# Mutating a minibinder against a DUF1905 protein

The target was a bacterial DUF1905 domain-containing protein.

Target sequence: MWFFVDIAGEAADQIADYAFMRRLEFGRARGFGSVKVMARVGESRWSTSVFPNGDGQWMLPVKAAIRRAEAIADGDLVRGELALI

Starting minibinder sequence: SLTKAEYRDEMYDNHMYLLMIIINAAKKNPKLQELAEKASAVADRMDAGDRGIDYDKYFKELEKLAGKHDPKLYKIIKLFHKEMMKLVEGLKAQ

The predicted pose of the binder on its target:
Amino acid sequence: MWFFVDIAGEAADQIADYAFMRRLEFGRARGFGSVKVMARVGESRWSTSVFPNGDGQWMLPVKAAIRRAEAIADGDLVRGELALI
Amino acid sequence: SLTKAEYRDEMYDNHMYLLMIIINAAKKNPKLQELAEKASAVADRMDAGDRGIDYDKYFKELEKLAGKHDPKLYKIIKLFHKEMMKLVEGLKAQ
């Protein structure tokens, strides 16, 4: 099962600021306001989008193989890195 | 106009956003677990580059499952169905 992991704190704020600045610079948001990232969690690295979940929250989709490899449980706050693309 | 790769990327993001909505709904309503499992399996196929998904049939199956237990989710799935089929037609035109 795919999981969506919460992006919290300063990282969520930086994503929101980036998405806002991109909309101002390019005059529109693409898709559902998603932001493309390179994600790194533990030993796993992959390209994906992060999605707004209301109220300034952002969600990182994590497929089952990565979730199992990195021992991510539903509702976890996960340590990792996101590079904006 | 979008390239084929751009259409596929939008289709992937469109479906991933719907999957997020479905999974959040299933956390609150266990009767939606089959719906969430079906949508998660299709997300796996899209992530693996499977180009043989019959999206119209798939979305109709999602609608049937949602209609039994969550009328609001049913309406949301219908909106995503329409948007996905626009992307599918756009991809075919490239």

All structures here were predicted by computer, and each mutation's effect was calculated from the modelled interface rather than measured.

## Trial 1: L19F

Binder L19, on helix 1, lay against the target's W2 and F4. Replacing it with phenylalanine was expected to make little difference, so the starting design remained the current lead.

The new ring met the same target residues. Elsewhere, binder Y17 gained a hydrogen bond to the backbone of target P52 and binder D13 reached target R30, while binder I23 lost touch with target W2. The site seemed to accept a larger hydrophobic group without rewarding it.

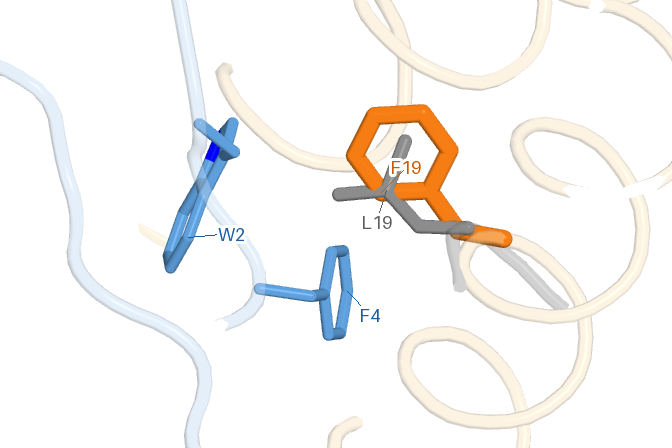
L19F beside target W2 and F4, with the old side chain in gray, the new one in orange and target residues in blue. Here and below, any dashes link polar atoms that lie close in one sampled model; only those that persist from model to model count as bonds in the text.

## Trial 2: L19F/K27Q

This trial paired the same mutation of binder L19, next to target W2 and F4, with one at binder K27, which formed a salt bridge with target D74. The pair was expected neither to help nor to hurt, and was not kept.

F19 packed as before, but Q27 found no lasting partner, and binder D13 lost its hydrogen bond to target S34. Since L19F alone had also been neutral, the salt bridge to D74 probably contributed little in this design.

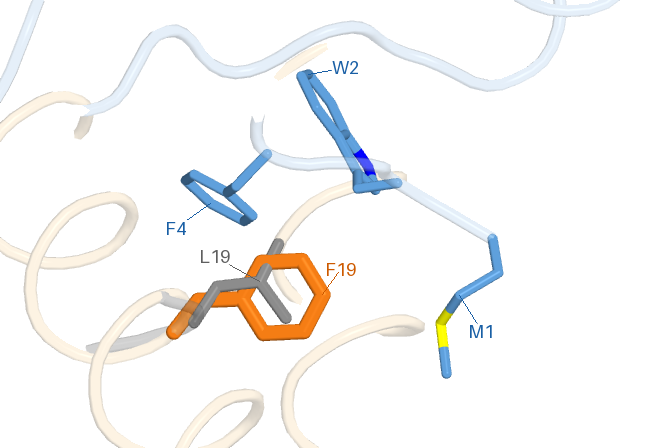
L19F with target M1, W2 and F4.

## Trial 3: A36Y

On helix 2, binder A36 only grazed target M1. No real gain or loss was expected from a tyrosine there, and the alanine stayed.

Y36 rested against M1 and hydrogen-bonded to the backbone of target W2. The added contacts brought no predicted benefit, perhaps because holding a chain terminus in place costs about as much as it returns.

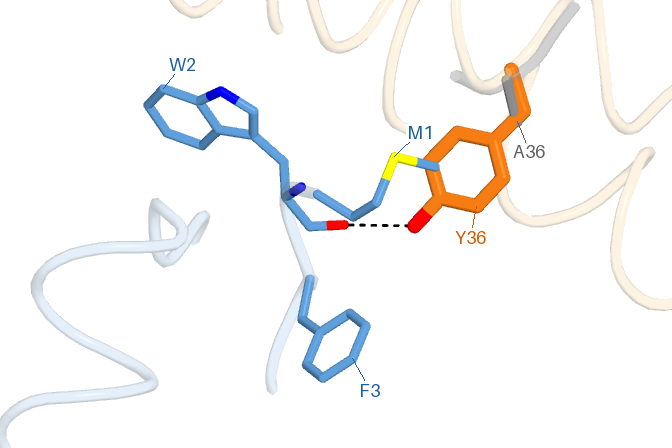
A36Y near target M1, W2 and F3.

## Trial 4: E6Q

Binder E6, early in helix 1, had no persistent contact with the target. Changing it to glutamine was expected to leave binding about where it was, and the current lead stood.

Q6 did not engage the target either, so the negative charge at this position appeared to be dispensable.

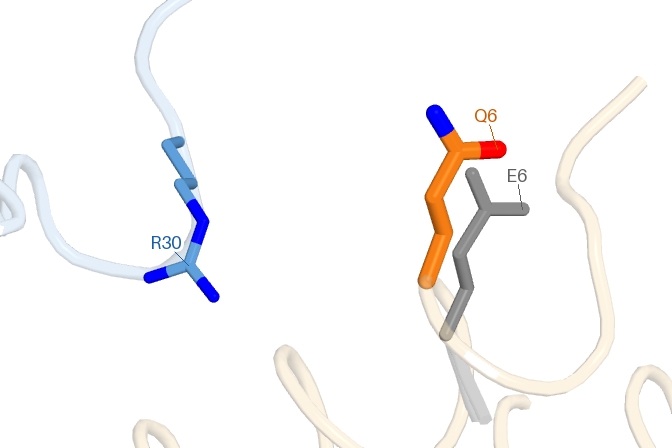
E6Q with target R30.

## Trial 5: D44H

The carboxylate of binder D44, on helix 2, was hydrogen-bonded to target W2. Histidine in its place was expected to hurt, and the mutation was dropped.

H44 only brushed the tryptophan. Binder I23 also lost contact with W2, and the salt bridge between binder K27 and target D74 disappeared. New contacts from binder Y17 to target P52 and from binder E83 to target F32 did not compensate. Aspartate is a compact acceptor for an indole NH, and that bond likely helped position W2 against the binder.

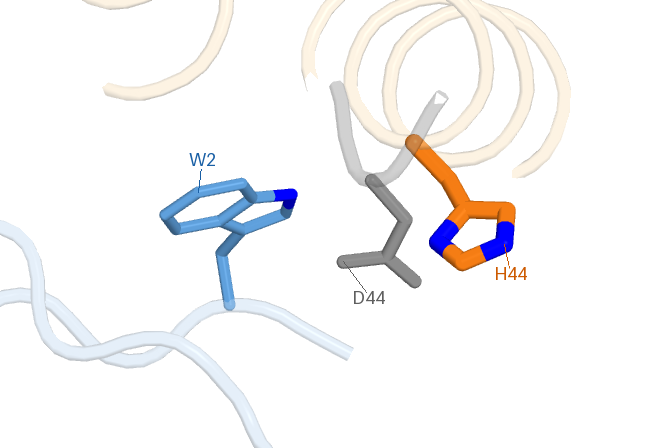
D44H next to target W2.

## Trial 6: Y12F

Binder Y12, on helix 1, made only glancing contact with target W2. Removing its hydroxyl was expected to help, and the Y12F design became the current lead.

F12 now packed against the tryptophan, although binder I23 lost its own contact with that residue. A hydroxyl is costly to bury without a partner, so the plain phenyl ring could probably settle more easily beside the indole.

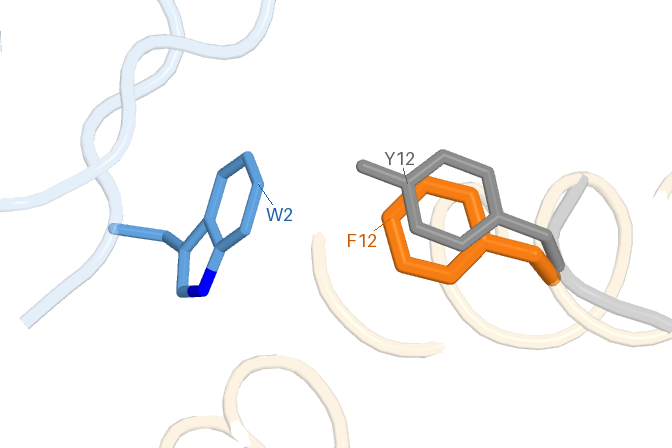
Y12F next to target W2.

## Trial 7: M16I

Binder M16 reached from the middle of helix 1 into a cluster formed by target W2, F4, F51 and P61. The change to isoleucine was expected to hurt, so methionine was retained.

I16 touched the same residues, but neighbouring binder M20 lost contact with target F51. The likely difference was shape: a flexible, unbranched methionine can thread between rings, whereas isoleucine carries its bulk close to the backbone.

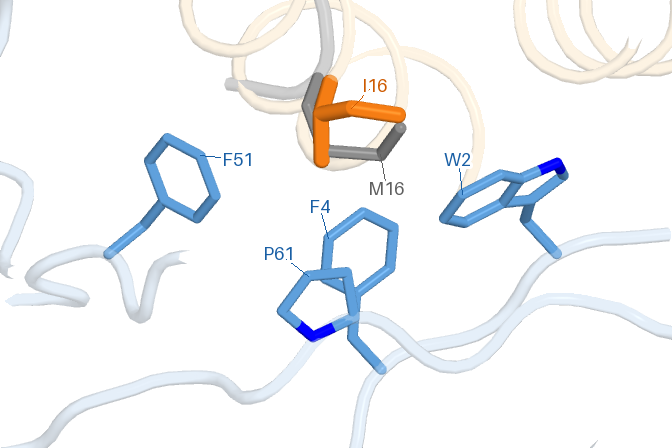
M16I among target W2, F4, F51 and P61.

## Trial 8: M16I/E61S

Here the mutation of binder M16, amid target W2, F4, F51 and P61, came with one at binder E61, a helix 3 residue with no stable target contact. Together they were expected to hurt, and neither was carried forward.

S61 stayed out of the interface. I16 kept the methionine's partners, but binder M20 lost target F51 and N53, and binder D47 lost target W2, even as binder I23 gained target M1 and W2. Given the previous trial, M16I was the probable cause.

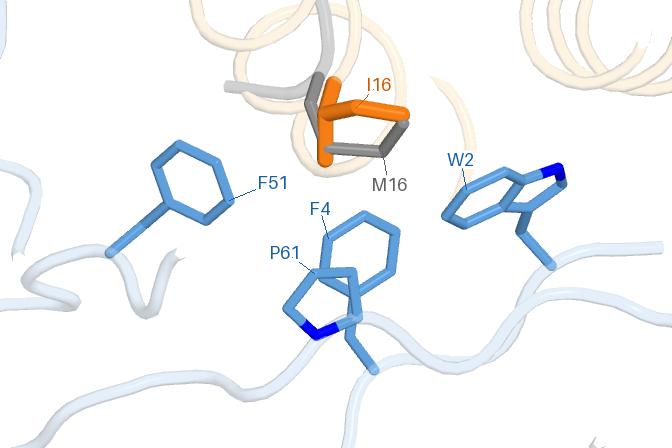
M16I surrounded by target W2, F4, F51 and P61.

## Trial 9: E37Q/A43G

Both positions lay on binder helix 2, with E37 against target M1 and A43 against target W2. This combination was expected to hurt binding, leaving the current lead unchanged.

Q37 still met M1, whereas G43 hardly reached W2, which regained a contact with binder I23. Glycine removes a methyl group and tends to destabilize a helix, making A43G the likelier culprit, though neither mutation was tried alone.

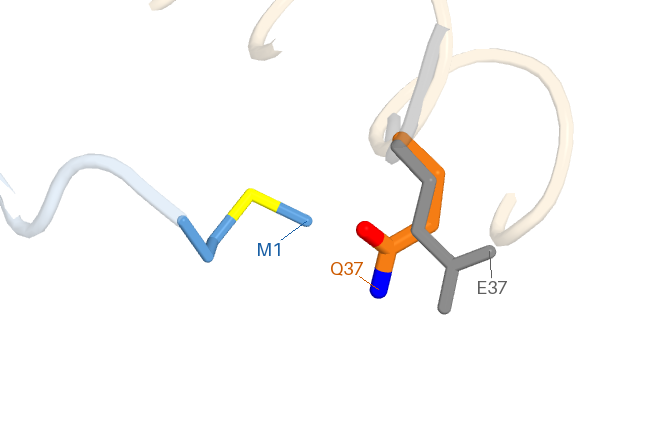
E37Q beside target M1.

## Trial 10: I23Y/L35V

In the current lead, binder I23 on helix 1 leaned on target F4, while binder L35 on helix 2 had no regular target partner. The double mutation was expected to help, and both changes joined Y12F in the current lead.

Y23 kept the F4 contact, extended to target F3 and hydrogen-bonded to target D74. V35 remained out of contact. Tyrosine suits a spot where aromatic residues border a carboxylate, offering a ring to the former and a hydroxyl to the latter. That was a plausible source of the gain, but it could not be separated from any effect of L35V within the binder.

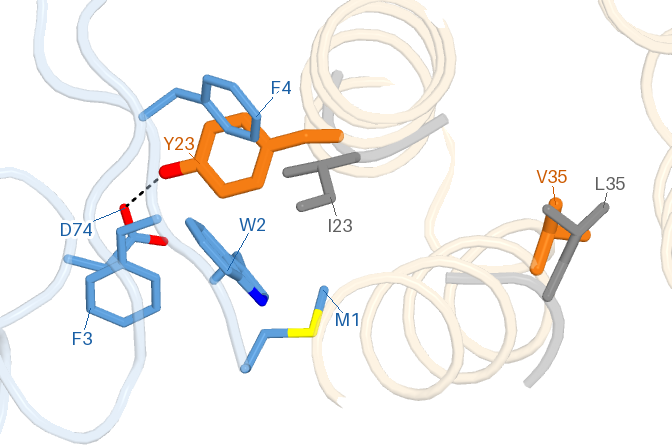
I23Y/L35V with target M1, W2, F3, F4 and D74.

## Trial 11: Y17M/D47E

Binder Y17 lay against target F32 and F51. On helix 2, binder D47 touched target W2 and formed a salt bridge with target K63. Mutating both was expected to have essentially no effect, and the current lead was kept.

Each replacement preserved its predecessor's contacts. Methionine was apparently long and hydrophobic enough to stand in for the ring, and glutamate still supplied a negative charge for K63, although opposing effects could also have cancelled.

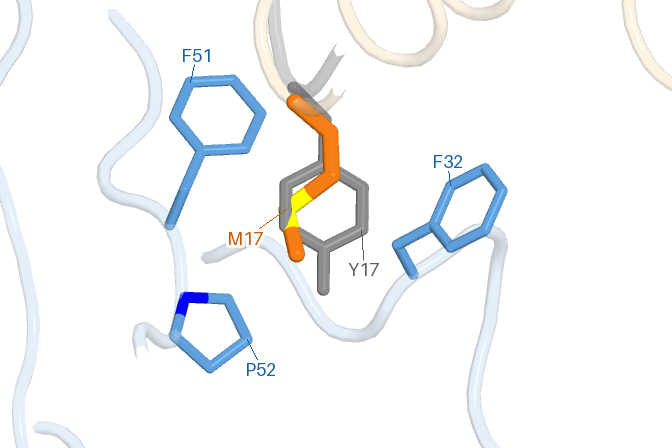
Y17M with target F32, F51 and P52.

## Trial 12: Y17V

Binder Y17, still resting on target F32 and F51, was next changed to valine. This was expected to hurt a great deal, and tyrosine stayed.

V17 touched both phenylalanines, so the identity of its partners did not explain the loss. Methionine had been tolerated alongside D47E, which suggested that reach mattered more than aromaticity. Short, β-branched valine probably filled the space poorly, and it is also less at home in a helix.

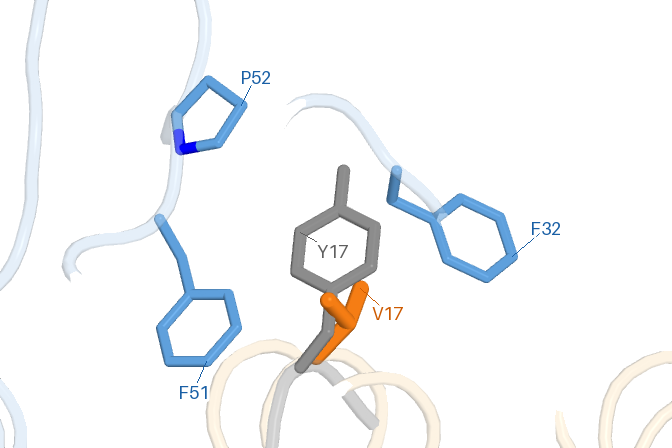
Y17V with target F32, F51 and P52.

## Trial 13: Y23R/N24R

Binder Y23 contacted target F3 and F4 and hydrogen-bonded to target D74, while adjacent binder N24 hydrogen-bonded to target N53. Arginines at both positions were expected to hurt severely and were discarded.

R23 bonded to the backbone of target W2 but kept none of the tyrosine's contacts, and R24 merely skimmed N53. Binder S40 lost its hold on target M1 and W2, and binder M20 lost target F51. Gains at binder Y17 and E83 did not offset this. Long, charged side chains seemed poorly suited to this largely aromatic surface, though the share due to each mutation was unresolved.

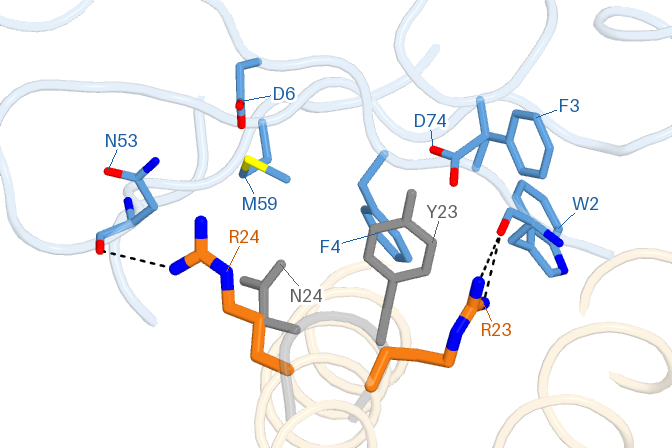
Y23R/N24R with target W2, F3, F4, D6, N53, M59 and D74.

## Trial 14: D13L

Binder D13, on helix 1, hydrogen-bonded to target S34 and S49, formed a salt bridge with target R30 and touched target F51. Leucine there was expected to hurt badly, so the aspartate remained.

L13 packed against target G31, F32 and F51 but made none of the polar bonds. The salt bridge from binder D9 to target K36 also went, and binder Y23 exchanged target F3 and D74 for target M1 and W2. The carboxylate probably anchored a polar network that set the helix's position, a role that hydrophobic contact could not fill.

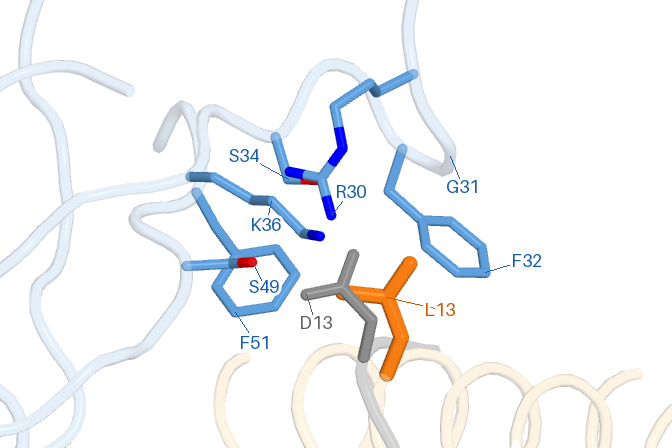
D13L among target R30, G31, F32, S34, K36, S49 and F51.

## Trial 15: F80H

Binder F80 reached from helix 4 to target F32. A histidine at this position was expected to help, and F80H was added to the current lead.

H80 maintained the contact with F32, binder E83 now touched that ring too, and binder E10 formed a salt bridge with target R30. The smaller, more polar imidazole may have let this target loop sit more comfortably against the binder.

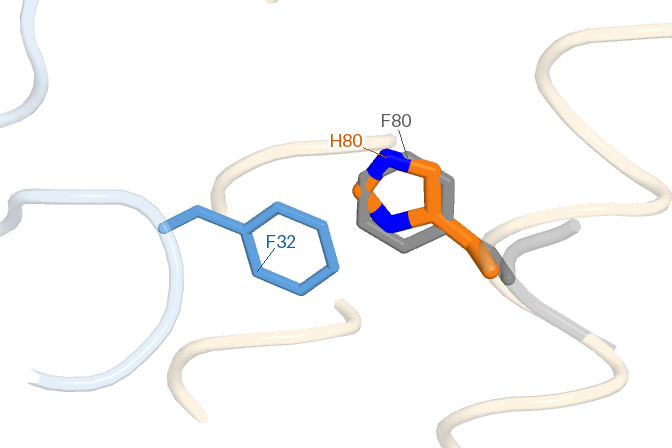
F80H beside target F32.

## Trial 16: E89K

Farther along helix 4, binder E89 made no sustained contact with the target. Reversing its charge was expected to be neutral, and the mutation was not adopted.

K89 likewise found no partner, and was presumably too distant from the target for its charge to matter.

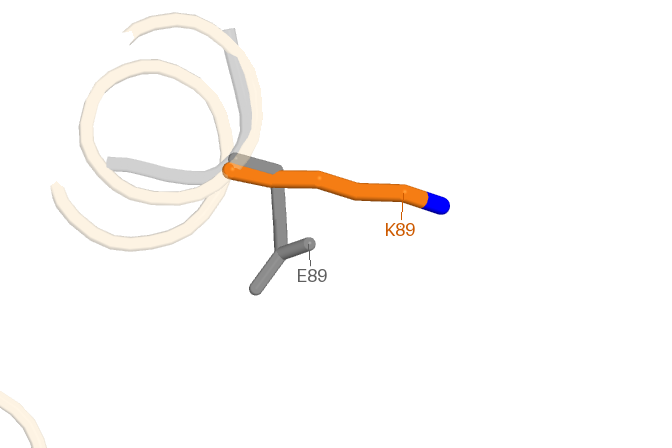
E89K, with no target residue close enough to be drawn.

## Trial 17: A43K

The methyl group of binder A43 sat against target W2. Substituting lysine was expected to hurt substantially, and the current lead held.

K43 still touched W2, but binder F12 no longer did. Binder D13 lost a salt bridge with target K36, and binder E10 switched from target R30 to R28. Added contacts at binder Y17 and Y23 did not make up the difference. The long, charged side chain probably crowded the tryptophan. Together with the loss for E37Q/A43G, this suggested that alanine was close to the best size for the site.

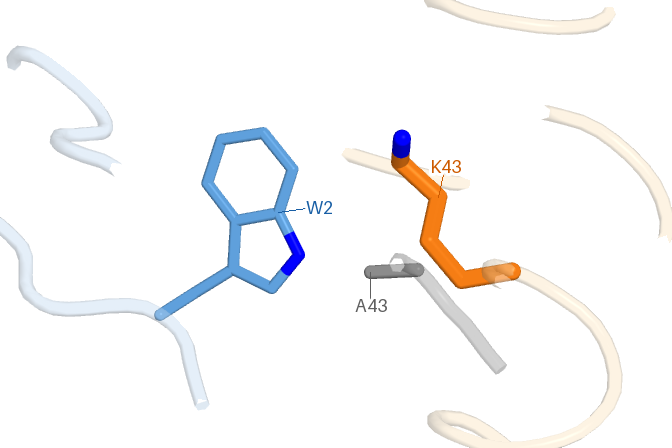
A43K next to target W2.

## The final design and what the target wanted

The best design came from trial 15 and carried Y12F/I23Y/L35V/F80H. Together these mutations were expected to help greatly relative to the starting design, and the interface was predicted with confidence.

Final sequence: SLTKAEYRDEMFDNHMYLLMIIYNAAKKNPKLQEVAEKASAVADRMDAGDRGIDYDKYFKELEKLAGKHDPKLYKIIKLHHKEMMKLVEGLKAQ

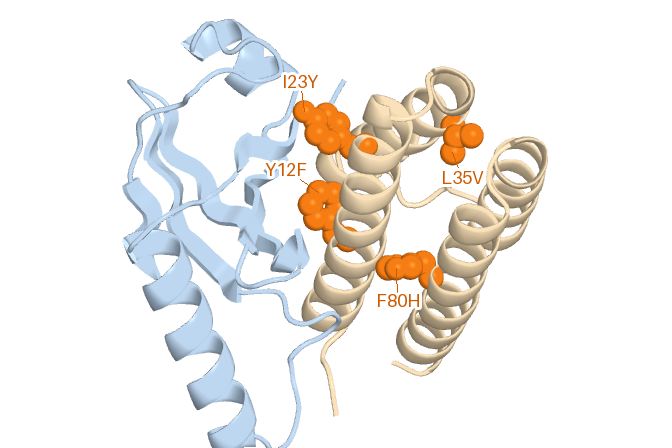
The whole final complex, with the target in pale blue, the binder in pale orange and the side chains that differ from the start as orange spheres.

The predictions favored a binder that fitted closely around the target's aromatic residues, particularly W2. Around that tryptophan they preferred phenylalanine at binder position 12, a small alanine at 43 and a hydrogen-bonding aspartate at 44. Along binder helix 1, they favored flexible methionine at 16 and a long hydrophobic or aromatic side chain at 17, facing target F32 and F51. Position 19 accepted leucine or phenylalanine, and binder M20, never mutated, spanned target F4, F51, N53 and M59.

Where the target became more polar, the predictions favored polar partners. Binder D13 served target S34, S49 and the nearby basic residues, and binder Y23, introduced together with L35V, linked target F3 and F4 with D74. Histidine was preferred to phenylalanine at binder position 80, beside the target loop carrying F32. Binder D9, E10 and D47 paired with target K36, R30 and K63, respectively, though the worth of those salt bridges was not tested individually.

The predictions argued against β-branched replacements at binder positions 16 and 17, leucine at 13, lysine at 43 and histidine at 44, as well as the pairs E37Q/A43G and Y23R/N24R. Single charge changes outside the interface did little. Keeping or adding contacts was no guarantee of better predicted binding, which seemed to depend more on how well each side chain's shape and polarity matched its site.